How does a binder grip a surface that mixes exposed backbone, greasy side chains and charges of both signs? Polar groups that lose their water need new partners, while nonpolar patches need a close fit. That is the problem posed by the strands and short helical stretch of this site on a bacterial CheW-like domain-containing protein.

The target sequence is: MNRSAQLLVFTLDEQRYALSLDLVERVVRAVAVTPLPDAPEIVLGIINVQGRIVPVINMRNCFRLQDKKLRPSDQFIILATARRTFALAVDAVLGVVKCPSGGVVSTGDILPRMERVEGVMILADGMILISDIEKILSLGDETALNDRLKEFGDLNAEVGDELPEQVNEQ

The starting binder, a nanobody, is: QVQLQESGGGLVQPGGSLRLSCAASGFTFSDYAMRWYRQAPGEEREFVAFILNFGGITNYADSVKGRFTISRDNGKNTLYLQMNSLKPEDTAVYFCVALVDNGVPSWGQGTQVTVSS

This is the structural model for those sequences.
Amino acid sequence: MNRSAQLLVFTLDEQRYALSLDLVERVVRAVAVTPLPDAPEIVLGIINVQGRIVPVINMRNCFRLQDKKLRPSDQFIILATARRTFALAVDAVLGVVKCPSGGVVSTGDILPRMERVEGVMILADGMILISDIEKILSLGDETALNDRLKEFGDLNAEVGDELPEQVNEQ
Amino acid sequence: QVQLQESGGGLVQPGGSLRLSCAASGFTFSDYAMRWYRQAPGEEREFVAFILNFGGITNYADSVKGRFTISRDNGKNTLYLQMNSLKPEDTAVYFCVALVDNGVPSWGQGTQVTVSS
Repeated sequence: MNRSAQLLVFTLDEQRYALSLDLVERVVRAVAVTPLPDAPEIVLGIINVQGRIVPVINMRNCFRLQDKKLRPSDQFIILATARRTFALAVDAVLGVVKCPSGGVVSTGDILPRMERVEGVMILADGMILISDIEKILSLGDETALNDRLKEFGDLNAEVGDELPEQVNEQ
Repeated sequence: QVQLQESGGGLVQPGGSLRLSCAASGFTFSDYAMRWYRQAPGEEREFVAFILNFGGITNYADSVKGRFTISRDNGKNTLYLQMNSLKPEDTAVYFCVALVDNGVPSWGQGTQVTVSS
């Protein structure tokens, strides 16, 4: 598919962030997250999305923001990347913006320590931090997460039951 | 098994209108973002329109903005594309698309739209 220049805009507190619209599978209201023992700190836990076990990423932890409890008004952005499907826990999804040519400053120029930020869009009313979805989970985090998910699956198979489906939009 | 079936294409004169439909099955349609793409002869598939499953959020390619409207009826598991003020440049096979299985796009078979005098 040809890449669109479109970004889905979301918030954490009052700061705007964005990610590629091309990766968006869907957005749902937050549901209770099942803890995954010994998972990477950035992982809140897991949810059952129509028979798939999907890890939920704590975007506050990802951007080193102050932790807040997940609220029913929060939203999960479910993303489909080449490596896996995962959900981002965010405060709200606002809409879509077009990424203007030449209007994005790469993090290497301004924010060399923000490895999870791909760039910054500077607007008259503030800025939008463009998330680097491929770097949200480090390779070490991916490995640890895969191990924990396998252990969860093995335990559930021994009990003969599955995590109840949690994402049933009707 | 994800299945997407487009319909509503045909031959229309410039300035005319068509409404495309995409019947969806094999997944919970109401939970997924949906997209329209099109492919003209000899060209790559290009993005046309996007609709999120949540919040009424839509988006359009610049070439169709103001003329095309994407919509969905979750009770009928159907995606729509209302195409107004059609131009010869809109001639293409139109596909609906969903990302359902781990980032692998599920494509419909496509429906031909031909805009000609």

Residues are numbered sequentially along each chain, without antibody numbering conventions. All structures and outcomes here are computed predictions, untested by experiment. Each trial makes replacements in the binder and is compared with the working design, the best so far.

What happens when F50Y, F54I, L99T and N102Q are made together? In CDR2, Phe50 rests on target Leu21, and Phe54 on target Val27 and Gln75. In CDR3, Leu99 grazes target residues 22 to 25, and Asn102 hydrogen-bonds to target Thr85. The set is predicted to be very harmful. No reliable bound arrangement emerges, and this trial cannot say which replacement is responsible.

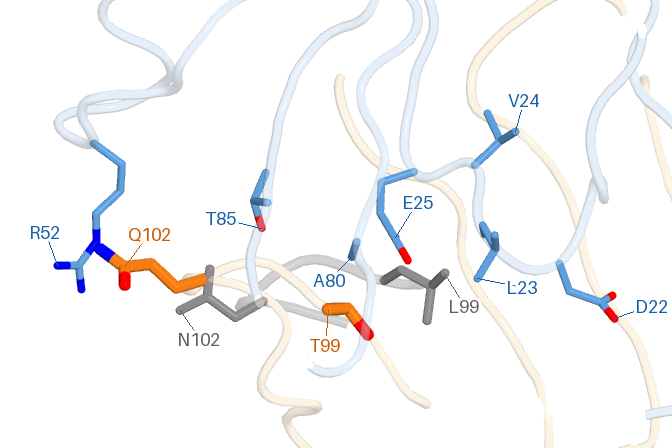
N102Q and L99T near target Asp22 to Glu25 and Thr85, with old side chains gray, new ones orange and target residues blue. Each close-up shows one of several predicted models, with close polar atoms joined by dashes; the text counts only contacts that most of the models share.

What does N102Q do alone, lengthening the amide that bonds to target Thr85? It is predicted to be harmless, with no real gain, and is not kept. Gln102 only brushes target Ala80, Thr81 and Thr85, and binder Phe54 loses its packing on target Gln75. The original hydrogen bond therefore seems dispensable.

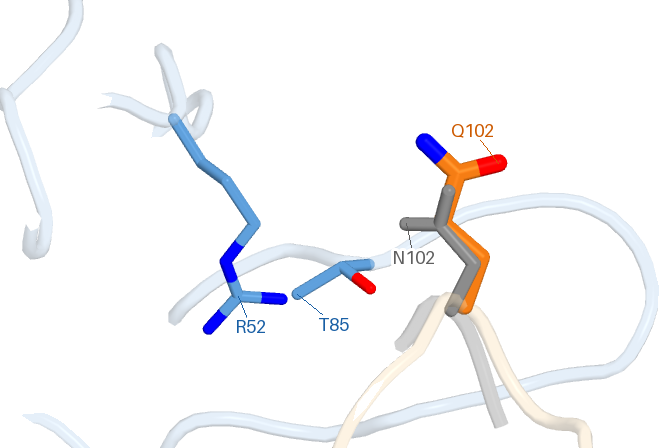
N102Q beside target Arg52 and Thr85.

And F50Y alone, which adds a hydroxyl to the ring lying on target Leu21? The modelled interaction gets much weaker, and the binder has no dependable placement. A polar group may be costly against this greasy spot. This replacement could by itself account for the first trial's result.

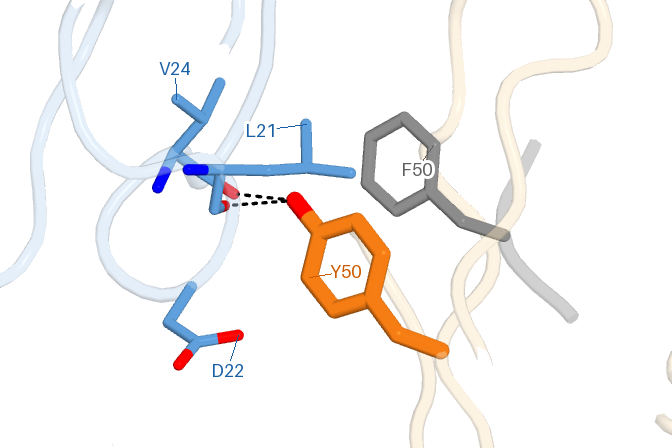
F50Y beside target Leu21, Asp22 and Val24.

How does N59R fare, replacing a small CDR2 amide that sits against target Gln6 and Val96? It is predicted to weaken binding greatly, leaving no credible complex to inspect. Arginine may be too long for the space, or its charge may be repelled by nearby target Lys98.

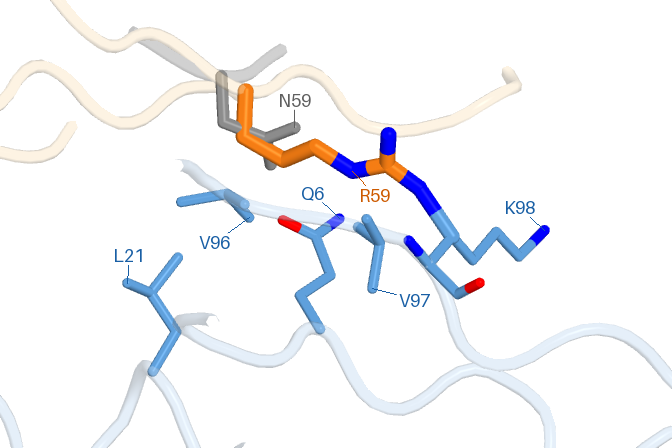
N59R near target Gln6, Val96 and Lys98.

What follows from pairing Y32G with L52N? Tyr32, in CDR1, lies against target Glu25 and Arg26 and hydrogen-bonds to Arg26 and Gln50, while Leu52, in CDR2, covers target Val27. This variant is predicted to bind far worse, and its position is uncertain. Removing a well-connected ring and making a nonpolar contact polar are both plausible costs, but they are not separated here.

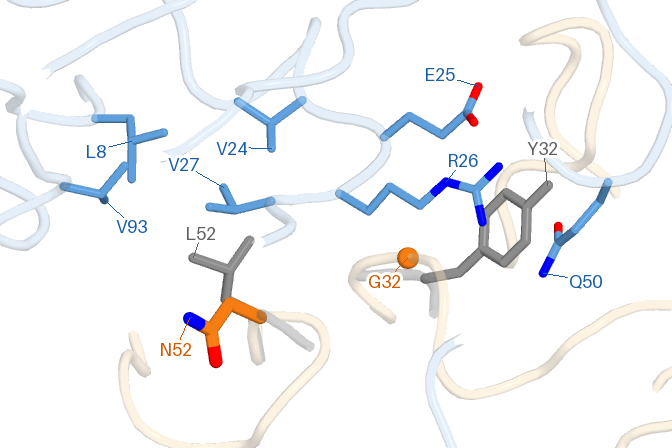
Y32G and L52N, overlaid on the working design's pose, near target Glu25, Arg26, Val27 and Gln50.

What about D31H with I57R? Asp31, in CDR1, forms a salt bridge with target Arg26 and a hydrogen bond with target Gln50, and Ile57, in CDR2, lies over target Gly95. The pair is predicted to be strongly harmful, with no convincing docked structure. It removes a complementary charge and puts a long, charged side chain where a nonpolar one sat, and either could matter.

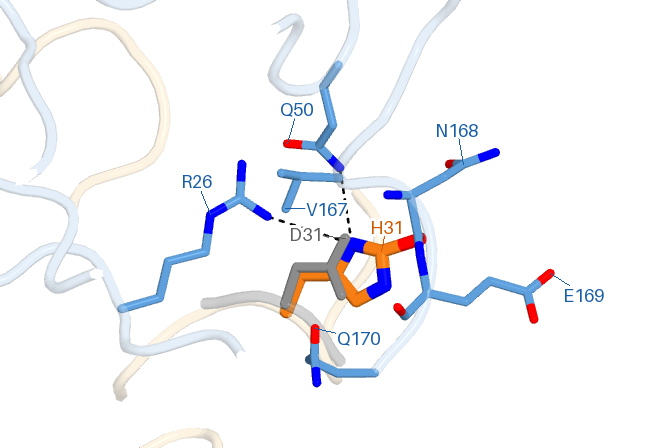
D31H near target Arg26, Gln50 and Glu169.

How do D31N, Y32F, I57G and L99E act together? Binder Asp31 and Tyr32 engage target Arg26 and Gln50, Ile57 covers target Gly95, and Leu99 skims the stretch around target Asp22 and Glu25. Predicted binding falls sharply, and no placement can be trusted. The set strips away a charge, a hydroxyl and a packing side chain while bringing an acid near target acids, so there are several possible causes.

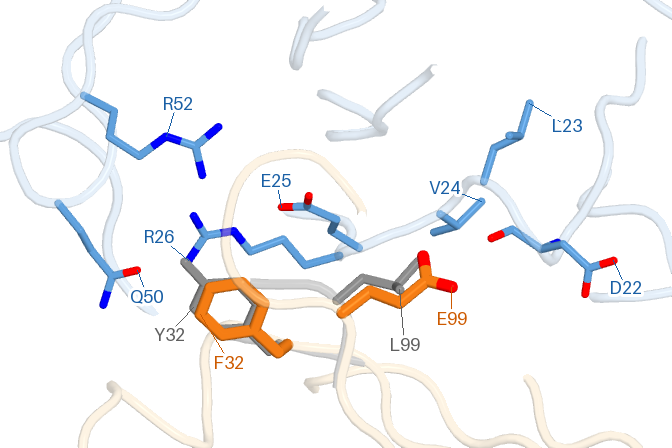
Y32F and L99E near target Asp22, Glu25, Arg26 and Gln50.

What comes of S30L with L99V? Ser30, in CDR1, has no lasting contact with the target, and Leu99 touches target residues 22 to 25 only lightly. The modelled interaction becomes far weaker, without a well-defined complex. Those sparse contacts do not explain the result, though branching next to the backbone at position 99 might alter how CDR3 sits.

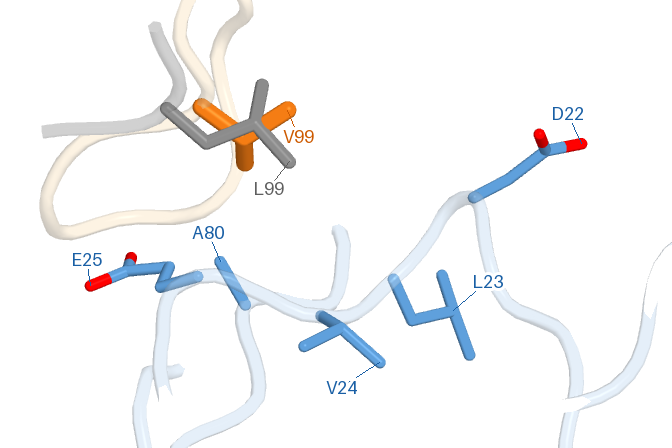
L99V near target Asp22 to Glu25 and Ala80.

What is the effect of I57T alone, at the residue covering target Gly95? It is predicted to weaken binding. Thr57 still lies on Gly95, while binder Phe54 gains contact with target Val28 and binder Asn102 loses its bond to target Thr85. Glycine leaves the target strand exposed, and the larger, nonpolar isoleucine probably covers it better.

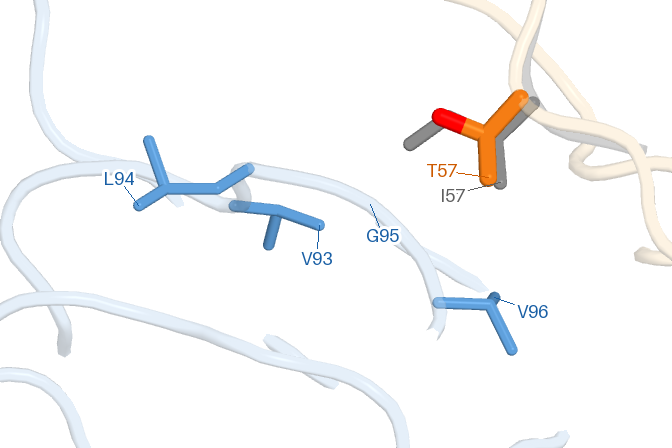
I57T beside target Val93 to Val96.

How does CDR3 respond to V100I with D101G? Val100 brushes target Glu25 and Arg52, and Asp101 makes no consistent contact. The pair is predicted to be helpful, and the variant becomes the working design. Ile100 still only grazes Glu25, but the backbone of Gly101 hydrogen-bonds to it. Binder Leu99 now packs against target Leu23 and Ala80, although Asn102 gives up its bond to target Thr85. Shedding an acid near Glu25 and gaining flexibility may let the loop settle closer, but neither replacement is tested alone.

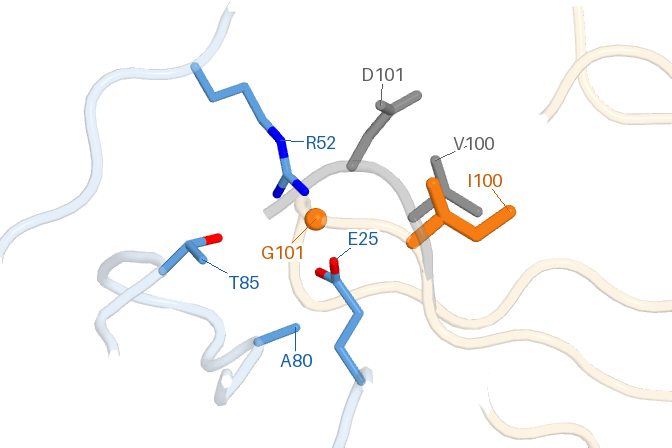
D101G and V100I near target Glu25, Arg52, Ala80 and Thr85.

What does G55P do at a CDR2 glycine that has no regular partner on the target? The modelled interaction gets stronger, and the replacement joins the working design. Pro55 rests on target Val93, and binder Thr28 gains a hydrogen bond to target Glu169. Proline probably helps by adding nonpolar surface against the valine, and it may also stiffen the loop.

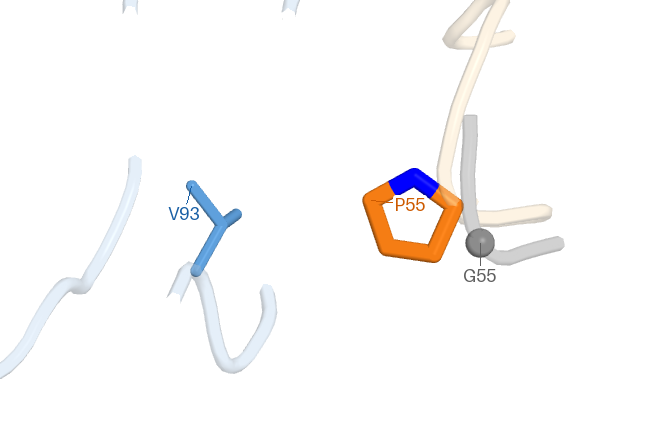
G55P beside target Val93.

What happens with F50W and L99I? Binder Phe50 sits on target Leu21, and Leu99 now lies against target Met1, Leu23, Glu25 and Ala80. The variant is predicted to bind much worse and finds no reliable orientation. Both positions stay hydrophobic, which suggests that size or shape matters at one or both.

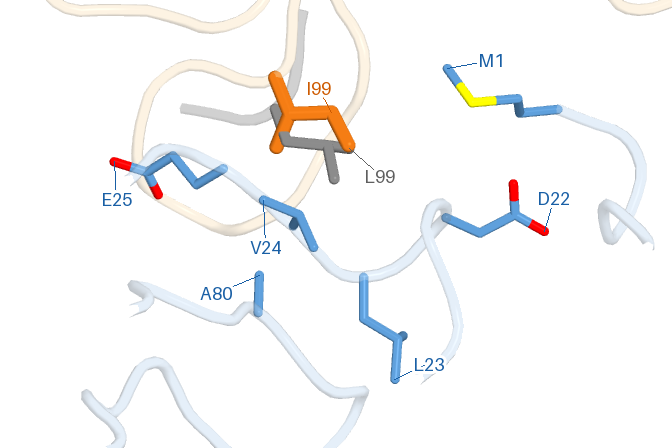
L99I near target Met1, Leu23, Glu25 and Ala80.

How about L99Y with I100K? Leu99 has those same target neighbours, and Ile100 lightly meets target Glu25 and Arg52. This pair is predicted to weaken binding severely, and the complex is left undefined. Tyrosine may crowd the space that leucine fills, while lysine would face a like charge in Arg52 as well as an opposite one in Glu25.

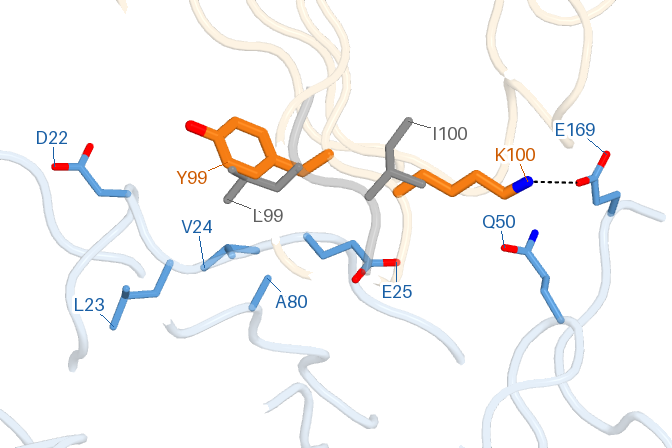
L99Y and I100K near target Asp22 to Glu25, Gln50 and Ala80.

What results from F29I, G56D, N102G and P105R together? Phe29 in CDR1 and Gly56 in CDR2 have no persistent target contacts, while in CDR3 Asn102 grazes target Thr85 and Pro105 rests on target Met1. The set is predicted to strengthen binding, and all four enter the working design. Gly102 bonds through its backbone to Thr85, and Arg105 bonds to the backbone of target Asp22. Ile29 and Asp56 stay out of steady contact, binder Thr28 leaves target Glu169, and binder Asp31 stops packing on target Arg26. The new CDR3 bonds are a plausible source of the gain, though no replacement can be credited individually.

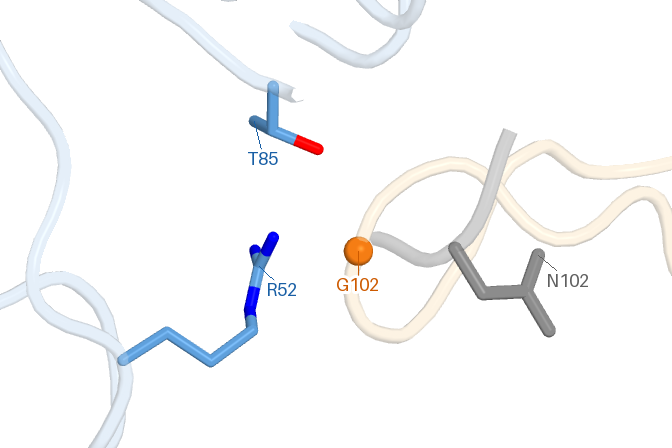
N102G beside target Arg52 and Thr85.

How do R35Y, F50Y, F54Y and G101L combine? Binder Arg35 bonds to the backbone of target Leu21 and Val24, and Phe50 lies on Leu21. Phe54 spans target Val27, Val28, Arg29 and Gln75, and Gly101 now just brushes target Arg52. The combination is predicted to be very harmful. Yet Tyr35 keeps the backbone bonds, Tyr50 packs on target Leu21 and Val96, and Tyr54 bonds to Gln75, while Leu101 makes only glancing contact. Elsewhere, binder Leu52, Asn59 and Gly102 lose their holds on target Val27, Val96 and Thr85, respectively. The added bulk may displace its neighbours, and F50Y is a suspect given its effect alone.

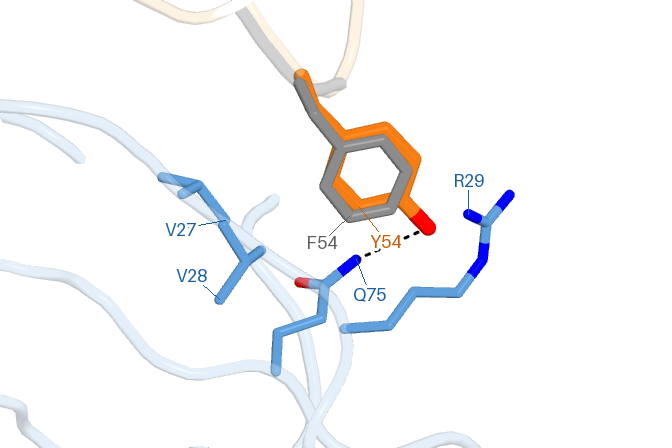
F54Y beside target Val27, Val28, Arg29 and Gln75.

What about R35S with G103P? Arg35 bonds to the target backbone at Leu21 and Val24, and Gly103, in CDR3, skims target Ala80 and Thr85. The pair is predicted to be harmless but no better, so the working design stays. Ser35 makes no steady contact, Pro103 grazes target residues 80 to 82, and binder Gly102 and Arg105 lose their hydrogen bonds. Binder Thr28 regains target Glu169 and Phe50 reaches target Val96, which may offset those losses.

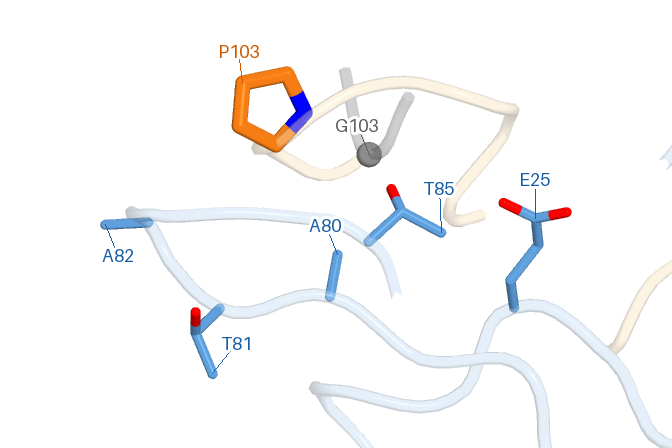
G103P near target Ala80, Thr81, Ala82 and Thr85.

The best design overall carries F29I, G55P, G56D, V100I, D101G, N102G and P105R. It is predicted to bind far better than the starting nanobody, with a confidently modelled interface.

Its sequence is: QVQLQESGGGLVQPGGSLRLSCAASGFTISDYAMRWYRQAPGEEREFVAFILNFPDITNYADSVKGRFTISRDNGKNTLYLQMNSLKPEDTAVYFCVALIGGGVRSWGQGTQVTVSS

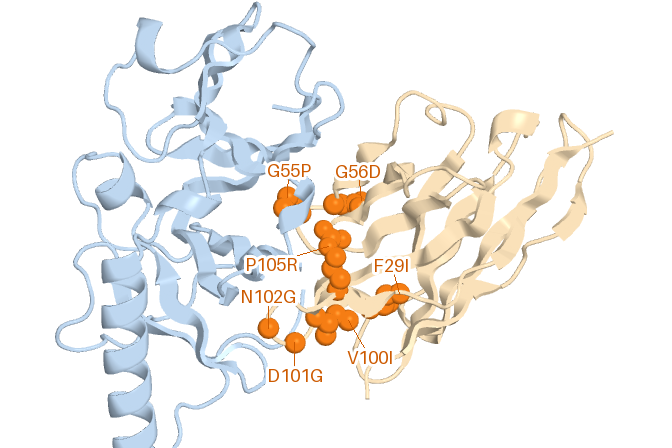
The final complex, with the target pale blue, the binder pale orange and side chains that differ from the start as orange spheres.

What, then, does this target want? The predictions favor a closely fitted, nonpolar CDR2, with Phe50 on target Leu21, Leu52 and Phe54 on target Val27, Pro55 on target Val93 and Ile57 over target Gly95. Polar contacts complete the interface. Binder Ala33 and Asn53 bond to the target backbone at Glu25 and Val27, Tyr32 bonds to target Arg26 and Gln50, and Asp31 also bonds to Gln50. The compact Asn59 meets target Gln6 and Val96, and framework Asp62 pairs with target Lys98. Binder Arg35 also bonds to the target backbone, but appears replaceable in at least one context.

In CDR3, the predictions favor Leu99 against target Leu23 and Ala80, glycines at 101 and 102, and Arg105 reaching target Asp22, though the evidence comes from grouped replacements. They argue most directly against tyrosine at binder position 50, arginine at 59 and threonine at 57. Replacing Leu99 also calls for caution, since every variant that does so is predicted to bind far worse, although each carries other replacements too.